# Mutating a minibinder against a cyanobacterial VapC toxin

A protein surface that combines a strand edge, hydrophobic patches and polar side chains poses a mixed chemical problem: a partner must cover the greasy parts while replacing the hydrogen bonds that the polar parts made with water. Here that surface belonged to a VapC family toxin from a type II toxin-antitoxin system of Cyanophyceae, and the partner was a 70-residue minibinder.

Target: MTQTRLFLDTNVLVYAHDASSQHHDTSAALLSAIFAREFSGVIAEQNLFELYRILTNPIAMKNKPLTAEEAKALIETVYLGGVFQVVYLTQPILHQAFSLAVQRNIIVAGAINIGSRQVV

Starting binder: DDFTFSDENGDTYFRVYLLDENNNAYIGIIVTFDKDGNLLSVEIFFFYDEDDPNTEETILRVLRILLGVV

Computed backbone of the complex, before any changes:
Amino acid sequence: MTQTRLFLDTNVLVYAHDASSQHHDTSAALLSAIFAREFSGVIAEQNLFELYRILTNPIAMKNKPLTAEEAKALIETVYLGGVFQVVYLTQPILHQAFSLAVQRNIIVAGAINIGSRQVV
Amino acid sequence: DDFTFSDENGDTYFRVYLLDENNNAYIGIIVTFDKDGNLLSVEIFFFYDEDDPNTEETILRVLRILLGVV
Repeated sequence: MTQTRLFLDTNVLVYAHDASSQHHDTSAALLSAIFAREFSGVIAEQNLFELYRILTNPIAMKNKPLTAEEAKALIETVYLGGVFQVVYLTQPILHQAFSLAVQRNIIVAGAINIGSRQVV
Repeated sequence: DDFTFSDENGDTYFRVYLLDENNNAYIGIIVTFDKDGNLLSVEIFFFYDEDDPNTEETILRVLRILLGVV
């Protein structure tokens, strides 16, 4: 049985490294599961460039940005240290990702609604 | 630049994709929260059938992490 491969988008990565985020603990738990080898982590090269840009941006980091050296060290240690597979996004993956960016209109056969008033 | 990853209502989301061995996404999992951190929705997007008998279990394992439940 092959280990499940999880692709993480940039926002999950940003949340994991921003202690002020309401989603910090959840994102950190997902990264911890990957480091514990419960899943195989996959990220795109572009996501790492976006992460670097955000981590070094004072507006995004509420006036506590990382220095370029700190962001480089973080990315190299966490994402380039061998735990994550770093990949180039294929065109089909990009199409699927953009389709999922439209949150209100994402309906799929077999979708699971949890927390809705119609769930029994 | 949009640094909050939120929509016009302040809703935020987690997007996690399950990939096959060739890095094609076959399942997308989207969990949406409001600005106060309340769960709004969980949506599972099936792109194609990977023929993995453990798909349901895997989705539940990911959801337990995203929702903070066992």

All structures and binding effects below are computed estimates that would need confirmation by experiment.

In the starting model, the binder's first strand paired with the target strand at R5 and F7. Its N-terminal loop lay near target N11 and I54, and its helix covered target L6, L30 and F39. Each mutant was built on the reference, the best design up to that point, and compared with it. Residues belong to the binder unless labelled as the target's.

1. Carrying L40Y/R61L, the binder was predicted to attach less firmly. On the helix, R61 had rested against target F39 and hydrogen-bonded to the backbone of target E38. Leucine kept the nonpolar contact but could not donate that bond, a plausible cost. Position 40, on the third strand, made no lasting contact either way, though its mutation may have contributed.

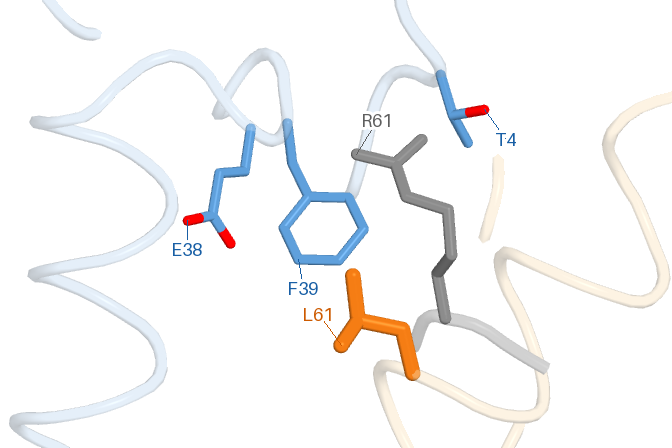
R61L beside target T4, E38 and F39, with the old side chain gray, the new one orange and target residues blue. Throughout, dashed lines are the polar contacts of just the one model drawn; the discussion ignores those that don't recur across predictions.

2. The complex with F5N/L19K/R61G was expected to be far looser than the reference, and no reliable pose emerged. F5 had nestled among target T10, N11, V14 and I54, while L19 had covered target F7 and V42. Making both polar while removing the R61 side chain probably stripped away too much nonpolar contact, but the blame could not be divided.

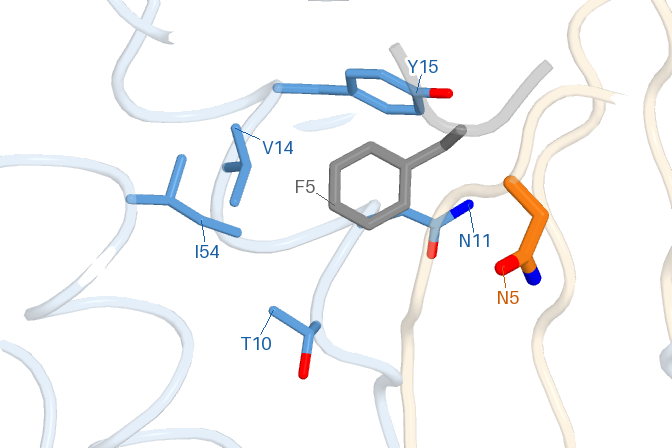
F5N laid onto the earlier pose, with target T10, N11, V14, Y15 and I54.

3. The affinity of V16W was estimated to be lower than that of the reference. V16, on the pairing strand, had fitted against target L6 and L8, and the mutant could not be placed with confidence. Tryptophan is also hydrophobic, so its much greater bulk was the likely problem.

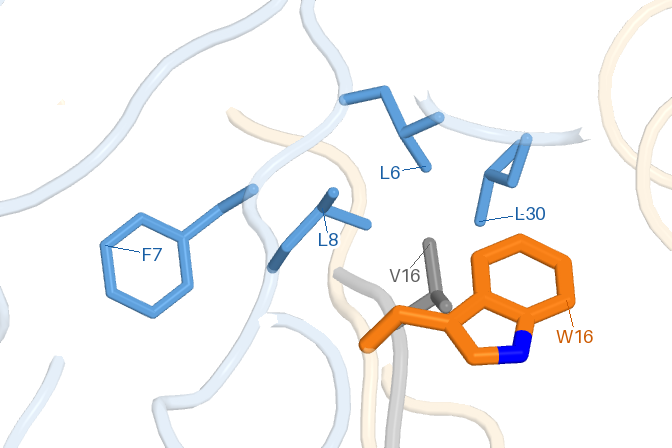
V16W with target L6, F7, L8 and L30.

4. For F14K, the prediction was a gain of affinity, and this mutant became the reference. On the first strand, F14 had lain against target V12, Y15, H23 and T26. Lysine still lay along the first three and hydrogen-bonded to target T26, suggesting that this partly polar pocket suited a hydrocarbon chain with a polar tip. The pose shifted, bringing R15 against target D9 and breaking the bonds from Y13 to target N11 and from T58 to target T4.

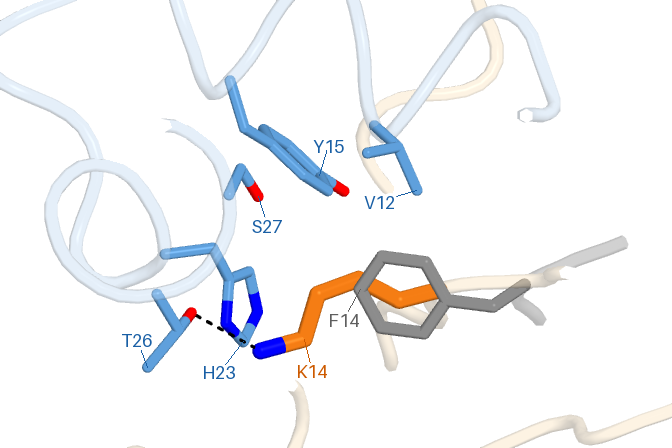
F14K with target V12, Y15, H23, T26 and S27.

5. With D2E/T4Y, the binder was predicted to hold on less firmly. In the N-terminal loop, E2 lost the backbone hydrogen bond that D2 had made to target R53. Y4 kept a backbone bond to target N11 but gave up threonine's side-chain bond, leaning on target I54 instead. The pose moved, perhaps to accommodate the larger side chains.

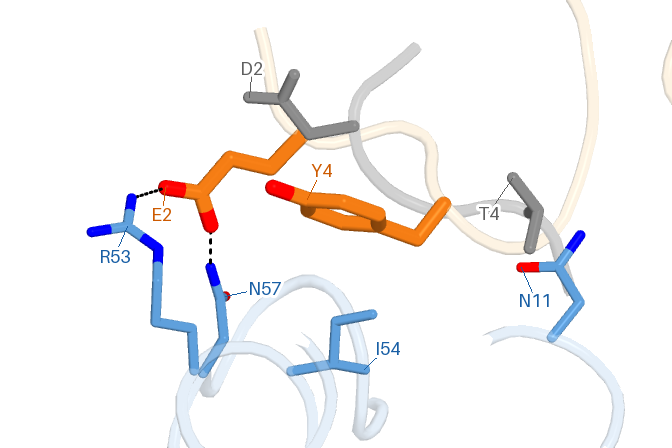
T4Y and D2E with target N11, R53, I54 and N57.

6. The complex bearing A25L/I65E was modelled as much looser than the reference, with no dependable binding geometry. I65, on the helix, had sat against target A29, L30 and F39. Burying a carboxylate in that hydrophobic patch would be costly, making I65E the likelier cause. A25, in a loop, had made no lasting contact, but its mutation was not tested alone.

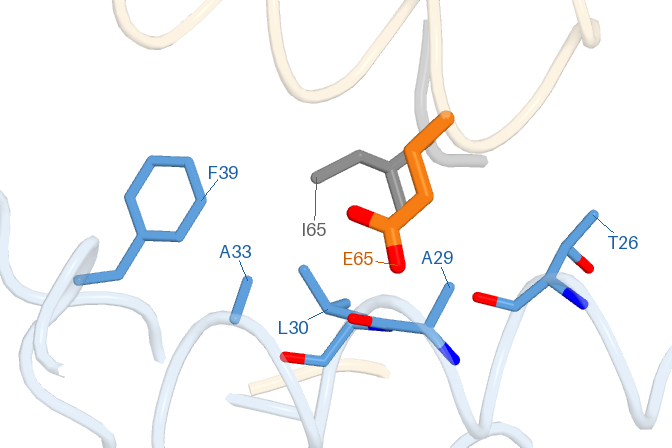
I65E laid onto the earlier pose, with target T26, A29, L30, A33 and F39.

7. Estimated affinity for Y17V/F33Y/F47V fell far below that of the reference, and the pose became uncertain. Y17 had paired its backbone with target F7 and also lain against that residue, a contact valine might cover poorly. F33Y added a hydroxyl to a second-strand ring touching target H23, while loop residue F47 had no stable target contact in this reference. Any of the three could have contributed.

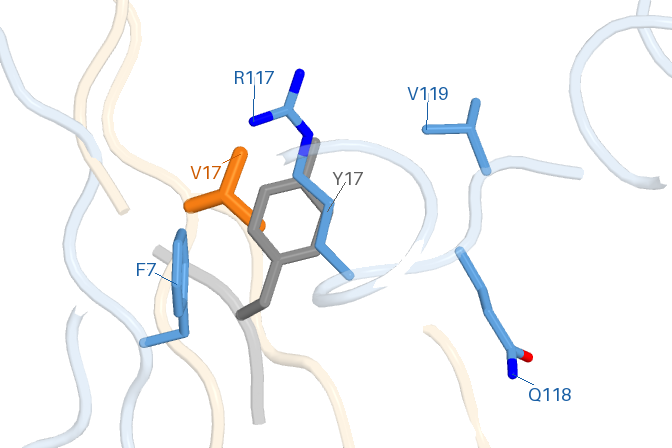
Y17V laid onto the earlier pose, with target F7, R117, Q118 and V119.

8. For T4G/F47Y/T58A, the computed outcome was a gain of affinity, and all three mutations were carried forward. G4 gave up threonine's hydrogen bonds to target N11, but in the shifted pose Y13 settled against that residue and regained its backbone bond. A58, on the helix, still touched target T4, and Y47 found no lasting partner. Smaller side chains may have let the binder reseat, though no single mutation could be credited.

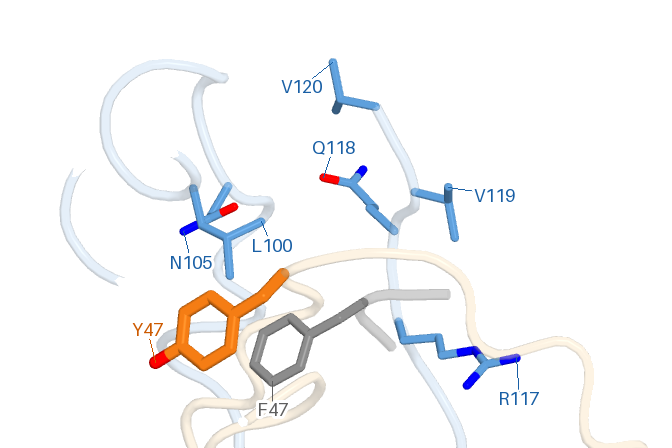
F47Y with target L100, N105, R117, Q118, V119 and V120.

9. Carrying L19V/I44V, the binder was expected to attach more firmly, making this the new reference. V19 kept the backbone pairing with target R5 and lay against that residue instead of target F7 and V42. Valine's preference for strands may have helped. On the third strand, V44 lost a marginal contact with target I114. As the pose shifted, F3 met target R53, Y17 reached target I112, and N24 hydrogen-bonded to target N113. The benefit belonged to the pair.

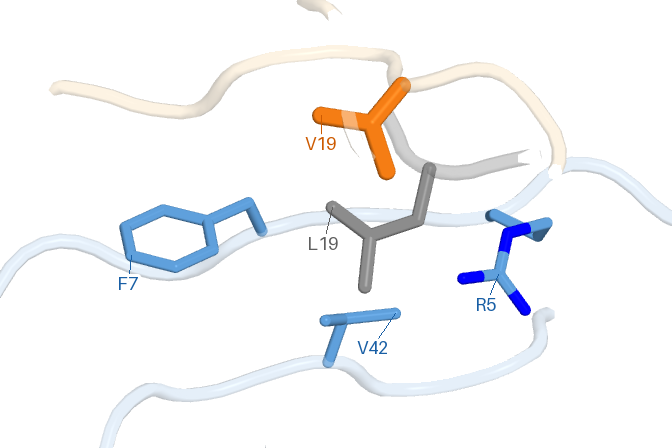
L19V with target R5, F7 and V42.

10. The complex with K14I/Y47N was predicted to be looser than the reference. By now K14 hydrogen-bonded to target H23 and T26, and Y47 rested on target I114 and G115. Isoleucine touched target H23 and T26 without bonding, and asparagine lost the ring's contacts. In the altered pose, R15 also lost its backbone pairing with target D9, and Y17 left target I112. Either mutation could have been responsible.

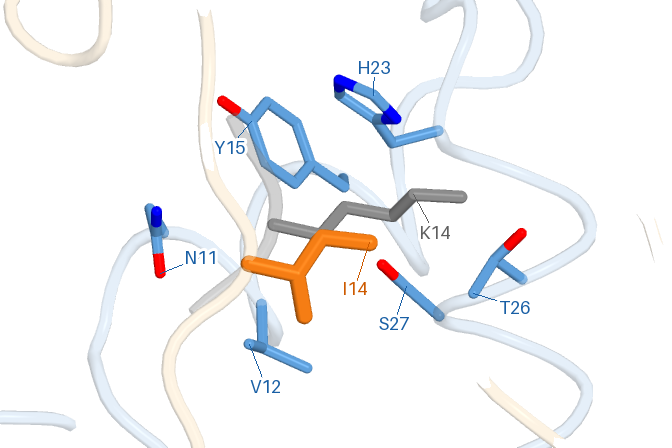
K14I with target N11, V12, Y15, H23, T26 and S27.

11. The affinity of F33L/R61E was estimated to be much lower than that of the reference, and no trustworthy pose was found. F33L removed the ring beside target H23. R61E replaced the donor to target E38's backbone with a negative charge near that acidic residue. This fitted the earlier losses with leucine and glycine at 61, although each had come with other mutations.

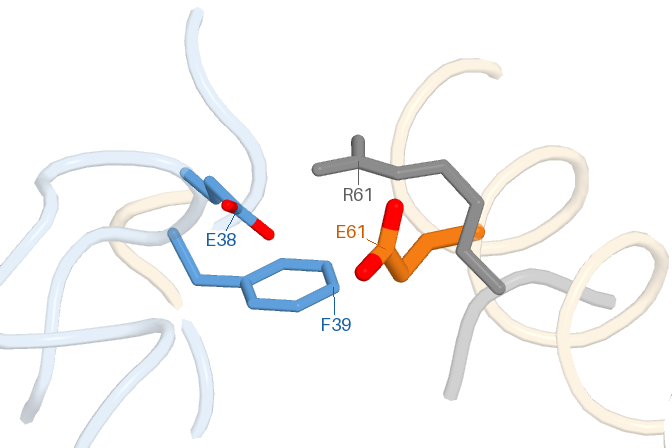
R61E laid onto the earlier pose, with target E38 and F39.

12. For K14H/G37I/Y47L, the prediction was a large loss of affinity. H14 kept a hydrogen bond to target H23 but lost target V12 and T26. L47 left target I114 and G115 and only grazed target V119. I37 added contacts with target Q22 and H23, yet replacing a loop glycine with a branched residue may have strained the backbone. The pose shifted, and Y17 lost target I112.

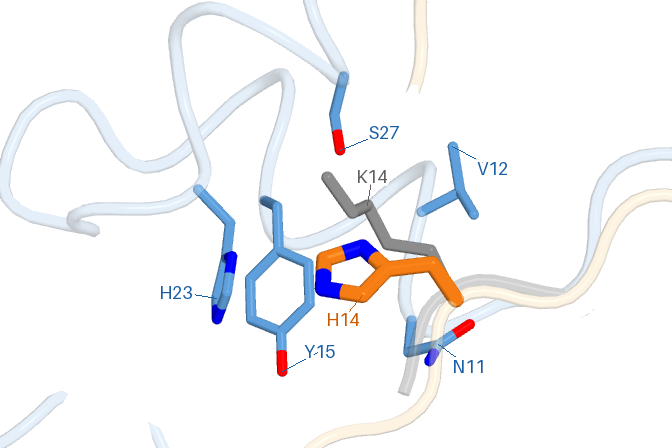
K14H, with the old binder laid onto the new pose, beside target N11, V12, Y15, H23 and S27.

13. With V44W, the binder was modelled as attaching less firmly. Neither side chain made lasting contact with the target, but the pose moved and the bond from N24 to target N113 disappeared. The bulky ring may have acted indirectly, by disturbing the binder's own packing.

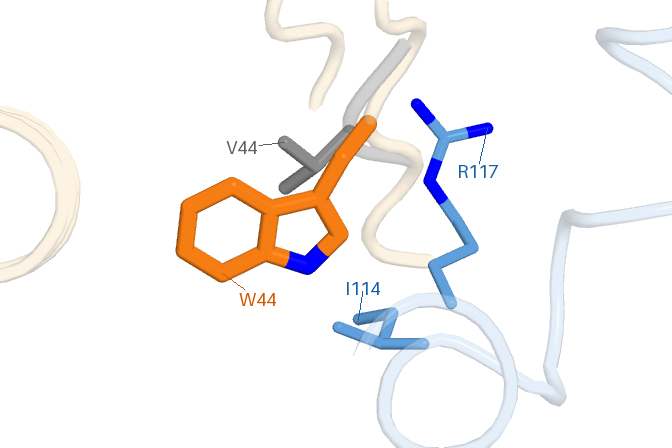
V44W, with the old binder laid onto the new pose, beside target I114 and R117.

14. The complex bearing Y13F was expected to be about as tight as the reference, which was retained. This first-strand residue bonded to target N11 through its backbone, and phenylalanine did the same. The tyrosine hydroxyl appeared dispensable.

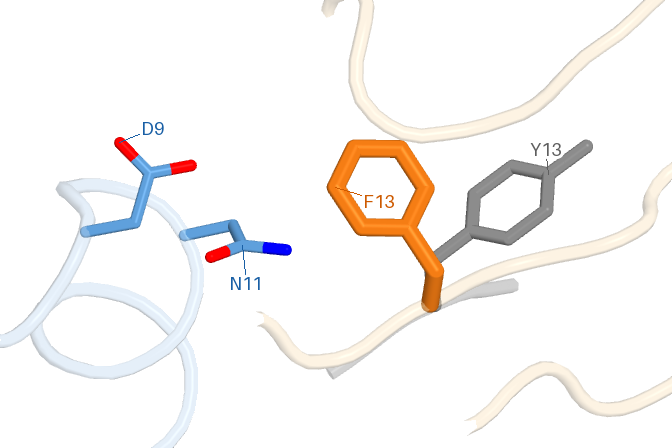
Y13F with target D9 and N11.

15. Estimated affinity for K14Q/N24V/F45I was close to that of the reference, so the mutations were not kept. Q14 lost target V12 but hydrogen-bonded to target H23, T26 and S27, suggesting that a flexible polar side chain could serve here without a charge. V24 lost the bond to target N113, and I45 lost the contact with target Q118, while N23 gained one with target V87. Gains and losses may have cancelled.

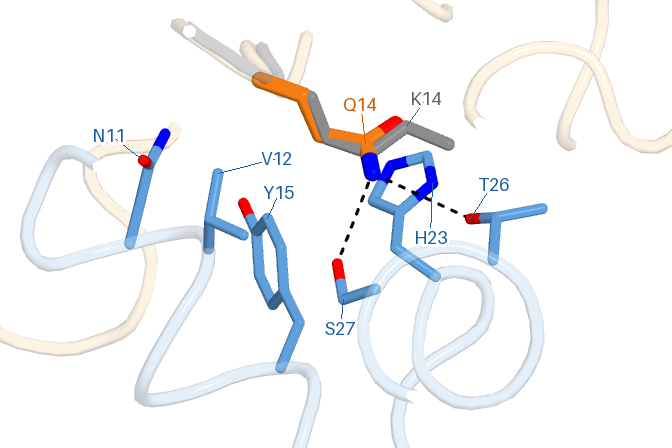
K14Q with target N11, V12, Y15, H23, T26 and S27.

16. For F46R, the computed outcome was essentially unchanged affinity, and the reference stood. F46, on the third strand, had only brushed target Q118, and arginine found no partner. Contacts from F3 to target R53, Y17 to target I112 and N24 to target N113 also lapsed, hinting that they contributed little.

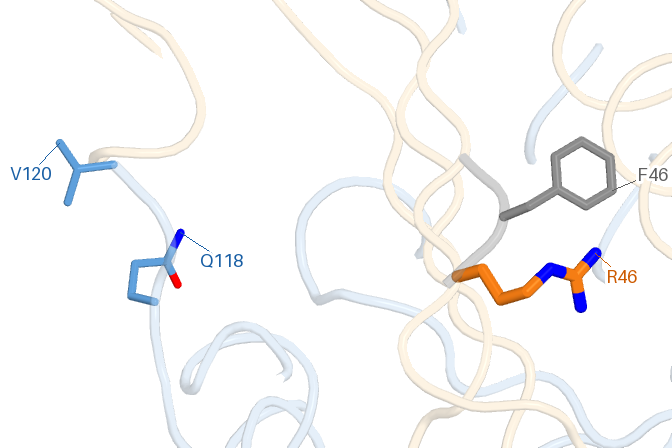
F46R with target Q118 and V120.

17. Carrying T32K/N54R, the binder was predicted to attach about as firmly, and neither mutation was adopted. Position 32, on the second strand, stayed clear of the target. R54 reached from its loop to hydrogen-bond with the backbone of target T2, but an exposed bond to a chain end probably offered little over water. F5 gained target T10, while F3 lost target R53.

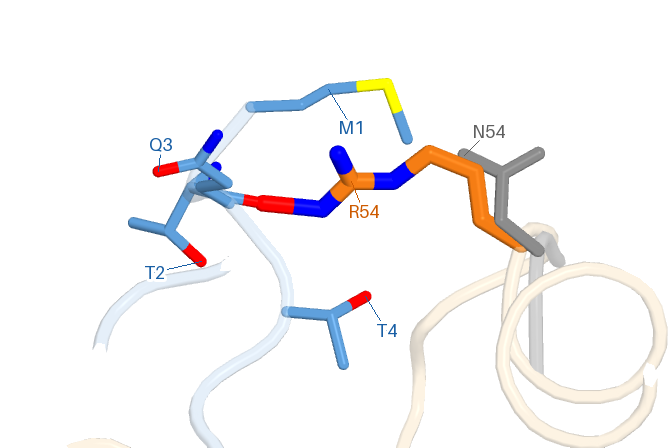
N54R with target M1, T2, Q3 and T4.

18. The complex with G28Q was modelled as about as tight as the reference, which stayed in place. Neither residue at this second-strand position engaged the target. The pose shifted, with F5 gaining target T10 and N24 losing target N113, to no evident net effect.

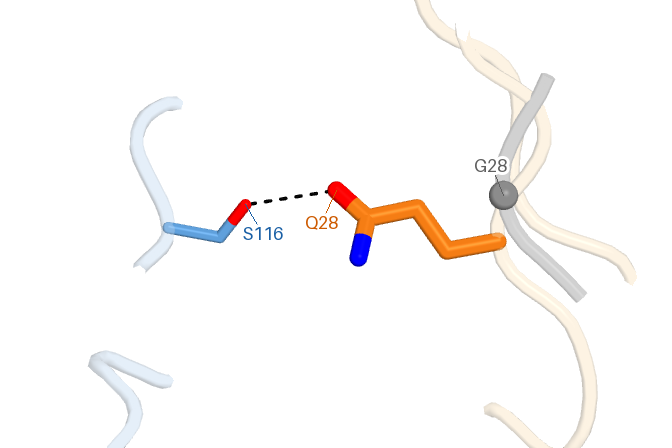
G28Q with target S116.

19. The affinity of E8K was estimated to be near that of the reference, and it was not kept. This loop position made no stable target contact with either charge, which probably explained the tolerance. The contacts from F3 to target R53 and N24 to target N113 again dropped out.

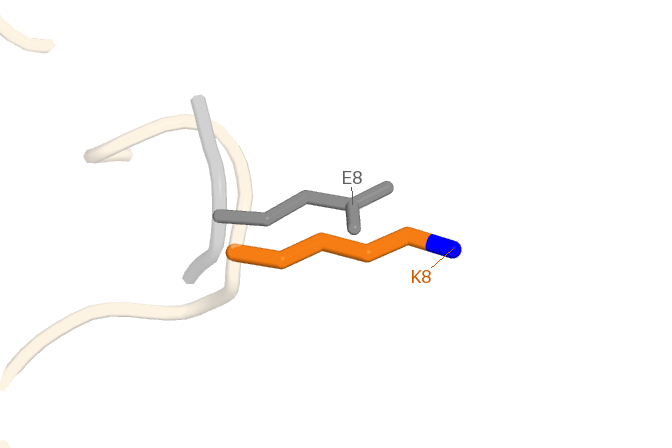
E8K, with no target residue close enough to be drawn.

The best design overall was mutant 9, carrying T4G/F14K/L19V/I44V/F47Y/T58A. Its interface was modelled with confidence, and its predicted binding was far better than that of the starting binder.

Final binder: DDFGFSDENGDTYKRVYLVDENNNAYIGIIVTFDKDGNLLSVEVFFYYDEDDPNTEEAILRVLRILLGVV

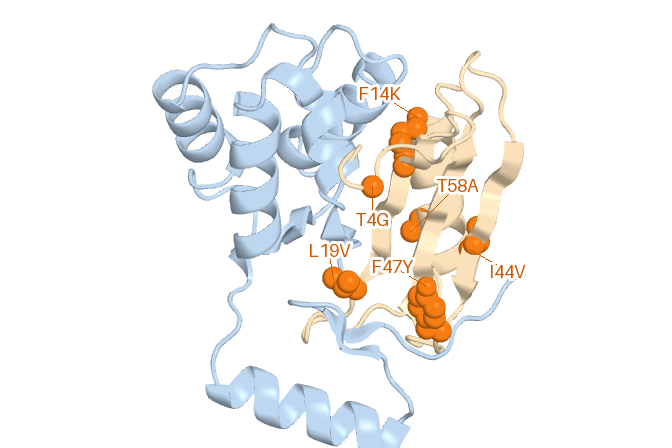
The final complex, with the target pale blue, the binder pale orange and side chains that differ from the start as orange spheres.

For this target, the predictions favored a binder strand whose backbone at 15, 17 and 19 paired with target D9, F7 and R5. Along it, they favored a compact hydrophobic residue at 16 against target L6 and L8, and a flexible side chain with a polar tip at 14 for target H23 and T26. These two preferences had support from single mutations. The best model also had a salt bridge from R15 to target D9, an aromatic ring at 17 and valine at 19.

Around that strand, the evidence came from combined mutations and was less certain. It favored nonpolar side chains at 5, against target V14 and I54, and at 65, against target A29, L30 and F39. It also favored arginine at 61 for the target E38 backbone, phenylalanine at 33 beside target H23, tyrosine at 47 against target I114 and G115, and small residues at 4 and 58. The predictions argued against tryptophan at 16 or 44, charge in the hydrophobic patch under 65, and loss of the donor at 61. Changes at the peripheral positions 8, 28, 32, 46 and 54 brought no predicted benefit.